Engineer: The target is Cu-Zn superoxide dismutase from Psychrobacter: MKKLLTTSAILASALALSACQTTPTKGDLPAEVQPVLQAQMQTVDVSQAHLGKMYLRPIQGGVQVFGELTGLNPGSTYAIHIHENGTCANKGQDAGGHFNALNKPHGHPSSMESHAGDLPNITADANGVARMNFVRKDISVDPRVANTVHNRAFIIHAGADDYTSQPAGNSGDRMACGVIEAY

The starting minibinder is: QELAEEFQLSFETRKEAMASLRWFFGPENPDAVEEVERIFKENPDDKILFFDIKAGGVVYKFHVEFLQ

The two are predicted to dock like this:
């Protein structure tokens, strides 16, 4: 008589030592669009929640600024800018003002009258995901030149940029920050 | 009310642009990726493309320039 099939095959589920790896990322960047610089974006509050990454890639005639950020409030619009100092200390206040290599007023990033660090607003979709893909023609990734964005910082603000108010588009408090560093 | 984002992009080639936008929309937006692929395939010689893509409740308004 068949009795017991309970030879405990220890289906040793190998205890995968999962690295304490972060939230799922969007996947590896394709080879065609490898950046030179990146910034890991984190909230400036005590949680320091990871929002994702921003990337900078030189192309003919400019620098492509792109990325995907998560954990944002669905339907909300946020200002994002490159600030002059590569530090997130003091809740991002030590990053200083908008990067302004050409001594211009604050403006819409497609205008000739805008800071080199001025960028389009981002809007979080229904899943709290906001995306950026924009080309600035007046910045560089080369740390040897004055208009470099190397060792500067992205700042996300709690409000939207109105594209006209000086000096920062009335964008509200600094909400997230990431230092721009080598990829 | 319709949420909208304007995307002014430059790429050296269509291959670069397609790779970037496929990554941008990712696996969670397969219909968006398919529509971009269709637009690029149907407009193989244009130096500038304007098109809208809807994904995640956002209308992405693209202005894509090919530098080559």
């Amino acid at each position: 008589m068949k009795k017991l099939l309970t030879t405990s095959a220890i289906l040793a589920s190998a205890l995968a030592l999962s690295a304490c790896q972060t939230t799922p990322t969007k996947g590896d960047l394709p080879a065609e669009v490898q950046p030179v610089l990146q910034a890991q974006m984190q909230t400036v509050d005590v949680s320091q929640a990871h929002l994702g990454k921003m990337y900078l890639r030189p192309i003919q005639g400019g620098v492509q600024v792109f990325g995907e950020l998560t954990g944002l409030n669905p339907g909300s619009t946020y200002a994002i800018h490159i600030h002059e100092n590569g530090t997130c200390a003091n809740k991002g206040q030590d990053a200083g003002g908008h990067f302004n290599a050409l001594n211009k007023p604050h403006g819409h990033p497609s205008s000739m009258e805008s800071h080199a660090g001025d960028l389009p607003n981002i809007t979080a979709d229904a899943n709290g995901v906001a995306r950026m893909n924009f080309v600035r023609k007046d910045i560089s990734v080369d740390p040897r030149v004055a208009n470099t964005v190397h060792n500067r910082a992205f700042i996300i603000h709690a409000g939207a940029d109105d594209y006209t108010s000086q000096p920062a588009g009335n964008s509200g408090d600094r909400m997230a920050c990431g230092v721009i560093e080598a990829y | 009310q319709e949420l909208a984002e304007e995307f002014q992009l430059s790429f050296e080639t269509r291959k670069e642009a397609m790779a970037s936008l496929r990554w941008f929309f990712g696996p969670e937006n397969p219909d968006a990726v398919e529509e971009v692929e269709r637009i690029f395939k149907e407009n193989p010689d244009d130096k500038i493309l304007f098109f809208d893509i809807k994904a995640g409740g956002v209308v992405y308004k693209f202005h894509v320039e090919f530098l080559q």

Analyst: All structures and binding effects here are computed rather than measured.

Engineer: In the binder's first strand, F7 rests against target M132 and N133. Does the F7->E variant lose affinity?

Analyst: No, it gains predicted affinity and becomes the reference. E7 hydrogen-bonds to the backbone of target N133, and binder G26 gains a backbone bond to target K26. This strand edge may suit a polar partner.

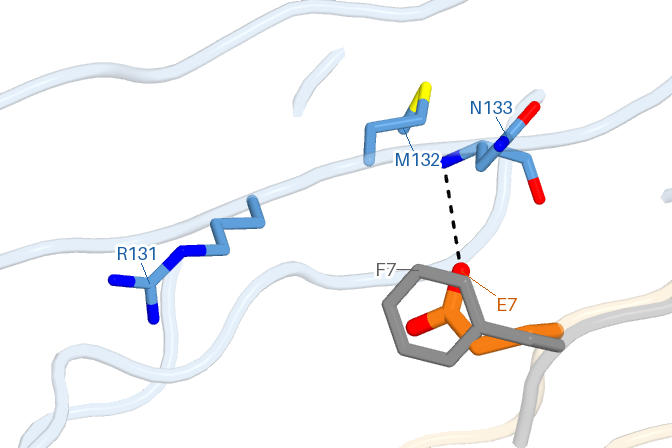
F7->E beside target R131, M132 and N133, with the old side chain gray, the new orange and target residues blue. Only one of the repeated predictions is pictured each time, with dashes for its possible hydrogen bonds; only those that persist from model to model count as bonds in the text.

Engineer: Binder F25, in the first helix, only grazes target K26. Would F25->E bind better or worse than the reference?

Analyst: Far worse, by prediction. No reliable bound arrangement emerges. The ring may support the binder's own fold, where a charge would be costly.

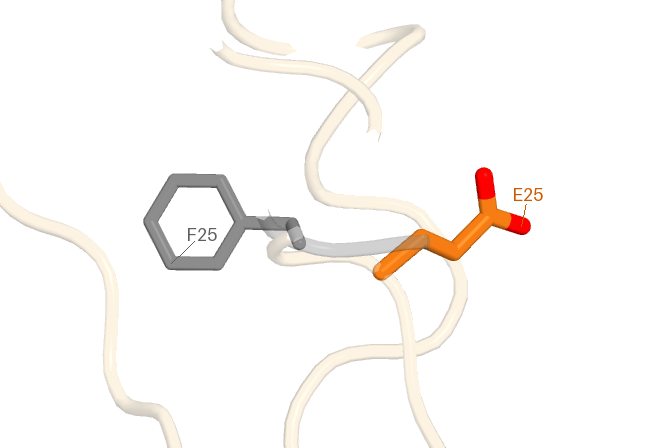
F25->E, with the variant laid onto the reference pose.

Engineer: Neighboring F24 lies against target R131, M132 and N133, its backbone bonding to K26 and R131. Does F24->Y improve binding?

Analyst: No, modelled binding is worse. Tyrosine keeps the same contacts, so they don't explain the drop.

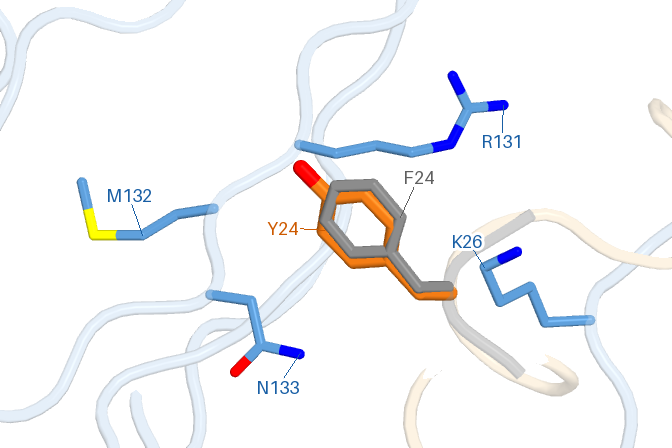
F24->Y near target K26, R131, M132 and N133.

Engineer: Binder loop residue F11 brushes target R57, Q64 and N133. Does F11->G cost affinity?

Analyst: No, predicted affinity rises greatly, making this the reference. G11 only skims target I59 and Q60, but binder Q8 now pairs backbones with target N133, and binder E12 forms a salt bridge with target R57. Earlier hydrogen bonds from binder Q8, E12 and S20 disappear. Glycine's flexibility may let the strand settle against the target.

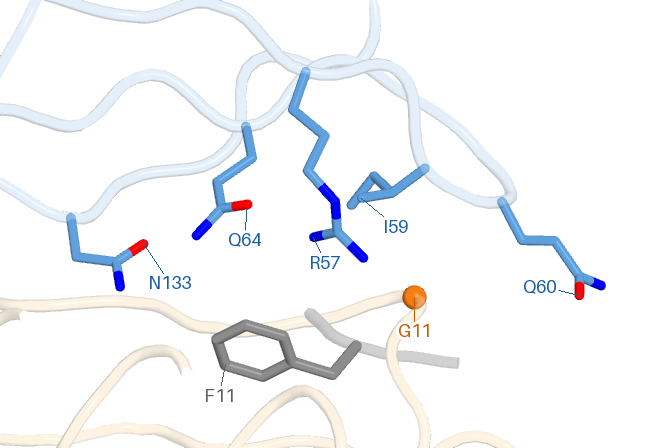
F11->G among target R57, I59, Q60, Q64 and N133.

Engineer: Given that light contact with target I59 and Q60, is G11->A better or worse?

Analyst: Much worse; expected binding collapses, with no dependable placement on the target. Since phenylalanine and alanine both trail glycine, the loop may need a backbone shape that side chains hinder.

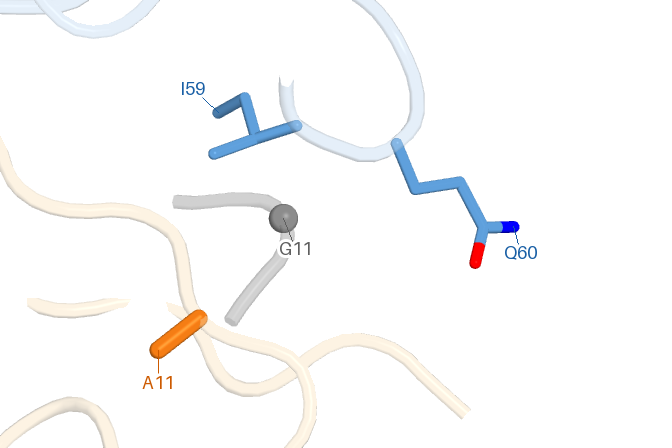
G11->A laid onto the reference pose, near target I59 and Q60.

Engineer: In the same loop, E12 has that salt bridge to target R57. Does E12->I strengthen binding?

Analyst: Yes, computed binding goes up, and this becomes the reference. I12 nestles against target I59. Binder Q8 gains hydrogen bonds to target S110 and the V135 backbone, while binder L9 meets target Q64. A hydrophobic contact seems to seat the strand better than the charge pair.

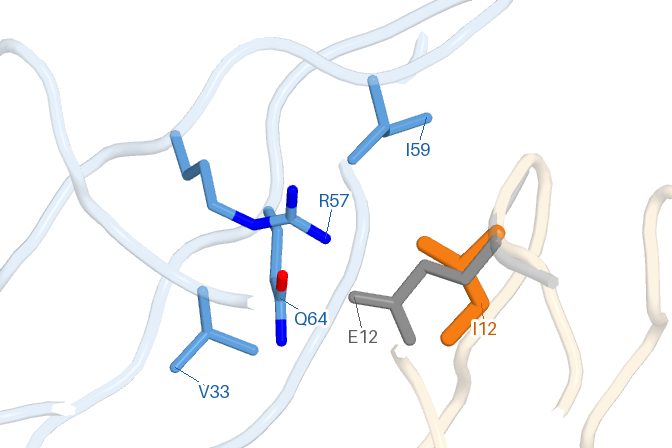
E12->I near target V33, R57, I59 and Q64.

Engineer: On the binder's first helix, A19 sits against target P30 and E32. Does A19->E lose affinity?

Analyst: Yes, predicted affinity falls. E19 keeps both contacts but brings its negative charge near target E32, a likely source of repulsion. Binder K15 gains a salt bridge to that glutamate, while binder E28 loses one to target R131.

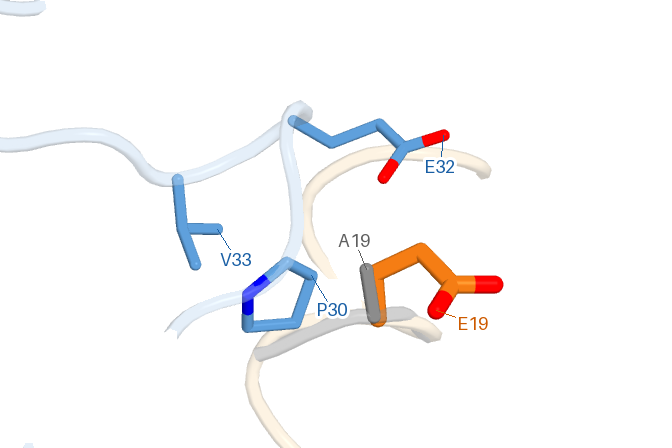
A19->E beside target P30, E32 and V33.

Engineer: In the reference, binder loop residue E28 touches target P24, bridges to R131 and sits near the like-charged E68. If I order E28->D, should I expect better or worse binding?

Analyst: Neither, the prediction is about the same, so E28 stays. The shorter aspartate makes no lasting target contact. Losing attraction and repulsion together may roughly balance out.

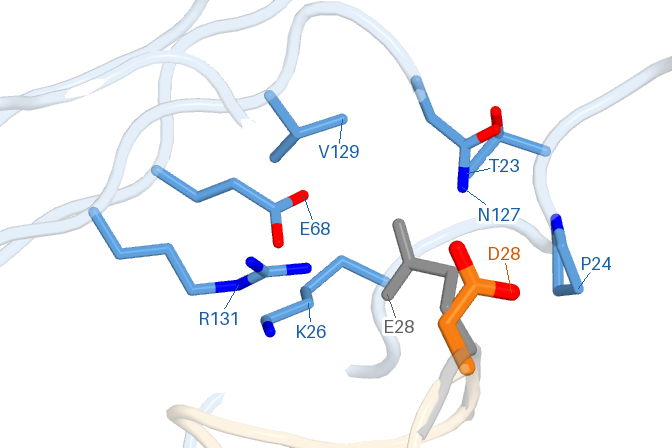
E28->D with target residues including P24, K26, E68 and R131.

Engineer: Back at binder I12, against target I59: does I12->W help binding?

Analyst: No, it is predicted to bind far worse. Tryptophan contacts target V33, R57 and Q64 instead. The binder's first strand gains backbone bonds to target Q64 but loses hydrogen bonds to H108, S110 and V135. The bulky ring probably displaces the strand.

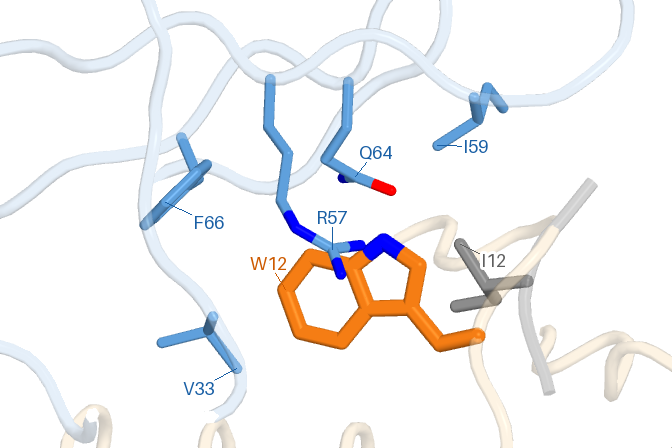
I12->W among target V33, R57, I59, Q64 and F66.

Engineer: In that strand, binder E6 hydrogen-bonds to target H108. Does E6->I weaken affinity?

Analyst: No, modelled affinity is preserved, and the reference stands. Isoleucine only grazes target H108, S110, P120 and F134, and binder Q8 loses its backbone pairing with target N133. The H108 bond appears dispensable.

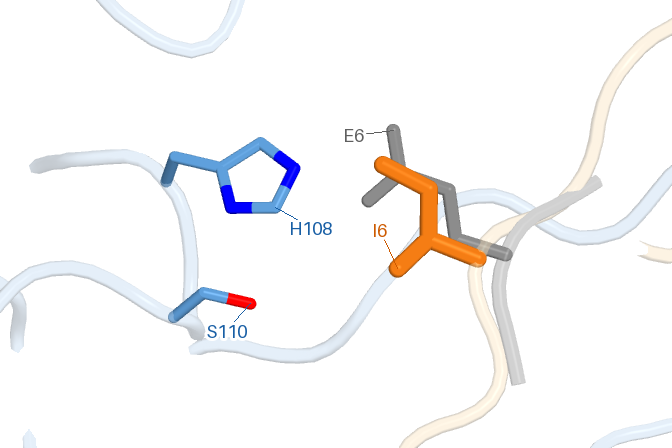
E6->I near target H108 and S110.

Engineer: A55, in the binder's second strand, lightly touches target D125. Does A55->F bind better or worse?

Analyst: Worse; predicted binding drops. The ring merely brushes target D125 and R131, while binder E5 gains contact with target T123. These contacts offer no clear reason for the decline.

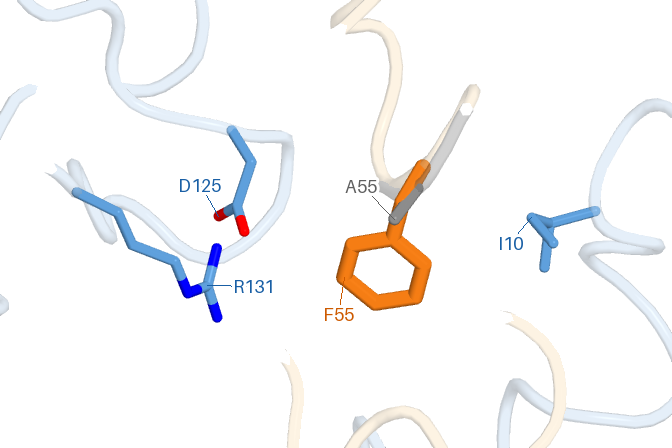
A55->F near target I10, D125 and R131, with the old binder laid onto the new pose.

Engineer: Early in the binder's first strand, A4 scarcely reaches target T123. Does A4->P improve binding?

Analyst: No, computed binding stays about the same, so A4 remains. Proline has no persistent target contact, and binder E28 loses its bridge to target R131. This end of the strand apparently tolerates a constrained backbone.

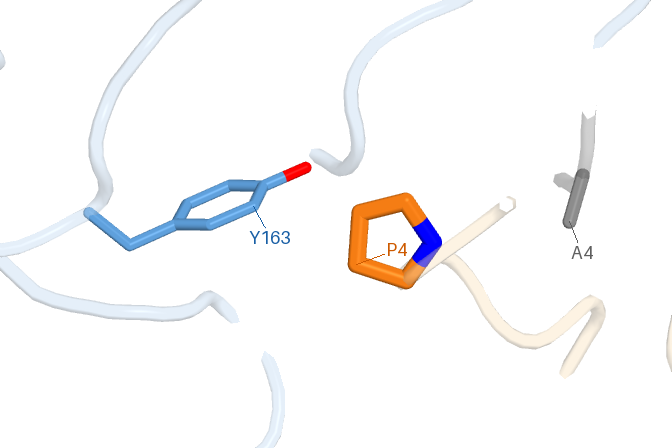
A4->P with target Y163, the old binder laid onto the new pose.

Engineer: At the strand's other end, binder S10 skims target I59, V135 and K137. Does S10->P lose affinity?

Analyst: Yes, the predicted loss is large. Proline presses against target V135 and K137, but backbone pairings from binder Q8 to target N133 and binder G11 to target Q60 vanish, as does binder E6's bond to target H108. Its rigid ring probably distorts the strand and adjoining loop.

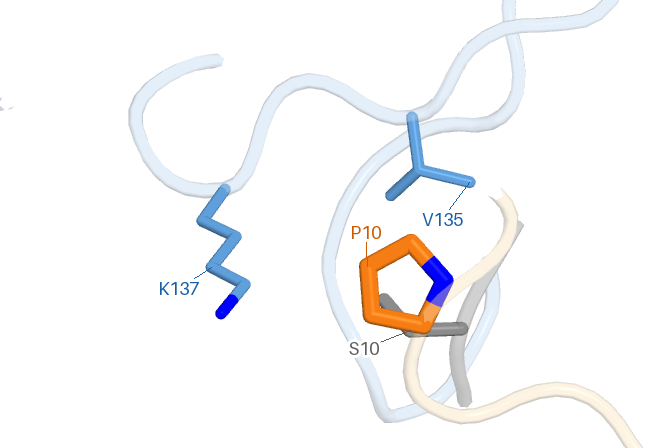
S10->P beside target V135 and K137.

Engineer: Binder helix residue S20 hydrogen-bonds to target Q64 and N133. Is S20->N better or worse than the reference?

Analyst: Neither, expected binding is similar, and the replacement isn't kept. Asparagine preserves both bonds and reaches target V33, while nearby contacts are both gained and lost. Either small polar side chain seems adequate.

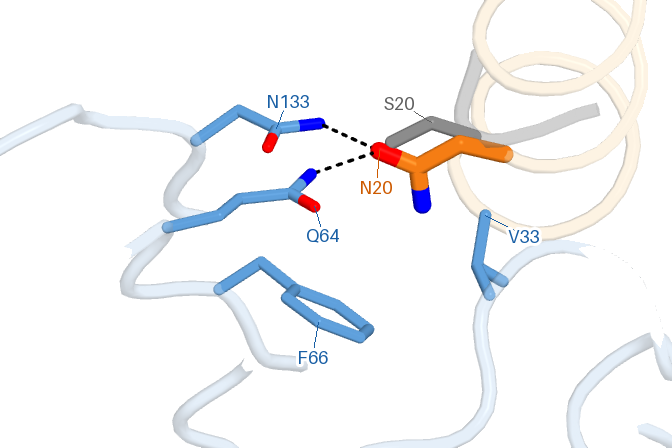
S20->N among target V33, Q64, F66 and N133.

Engineer: In the binder's first strand, E5 hydrogen-bonds to the backbone of target T123. Does E5->S make binding better?

Analyst: Yes, predicted binding goes up, making this the reference. Serine only brushes target N121 and R131, but binder A4's backbone now bonds to target T123, and binder Y60 settles against target R131. The smaller side chain may let its neighbors fit more closely.

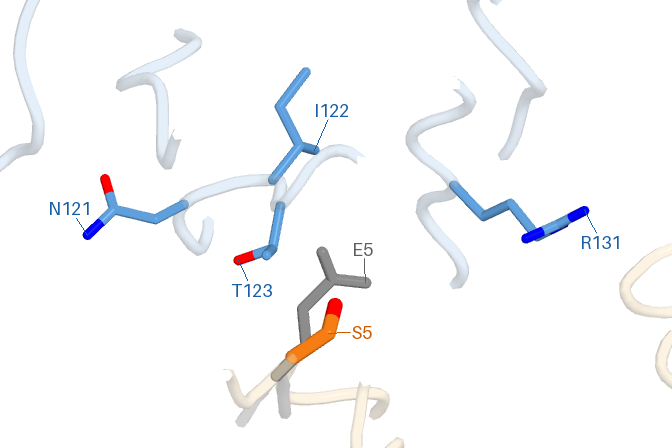
E5->S near target N121, I122, T123 and R131.

Engineer: Which design ranks best overall?

Analyst: The one carrying E5->S + F7->E + F11->G + E12->I, predicted to bind far better than the start: QELASEEQLSGITRKEAMASLRWFFGPENPDAVEEVERIFKENPDDKILFFDIKAGGVVYKFHVEFLQ

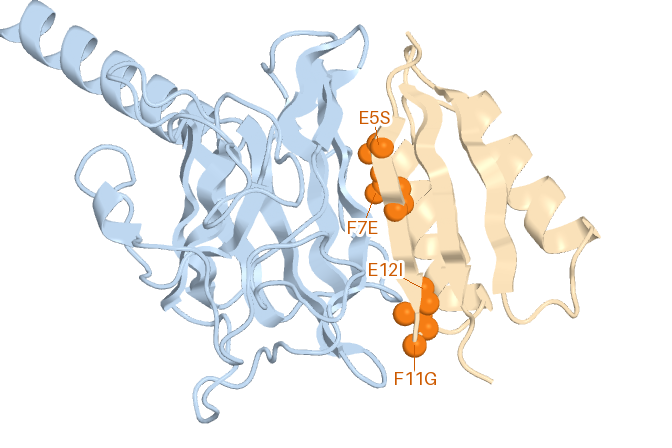
The final complex, with the target pale blue, the binder pale orange and side chains that differ from the start as orange spheres.

Engineer: What does this target want from a binder?

Analyst: The predictions favor a binder strand paired through Q8's backbone with target N133 and V135. They prefer a small serine at binder position 5, a hydrogen-bonding glutamate at 7, glycine at 11 and a medium-sized hydrophobic residue at 12 against target I59.

On the binder's helix, aromatic W23 lies against target K26, L29, P30, Y55 and F66, and acidic E16 pairs with target R57, though no trial varies either. The predictions favor phenylalanine over tyrosine at binder position 24, against target R131 through N133, along with alanine at 19 and a small polar residue at 20.

They argue against proline at binder position 10, a side chain at 11, bulky rings at 12 or 55, and negative charge at 19 or 25.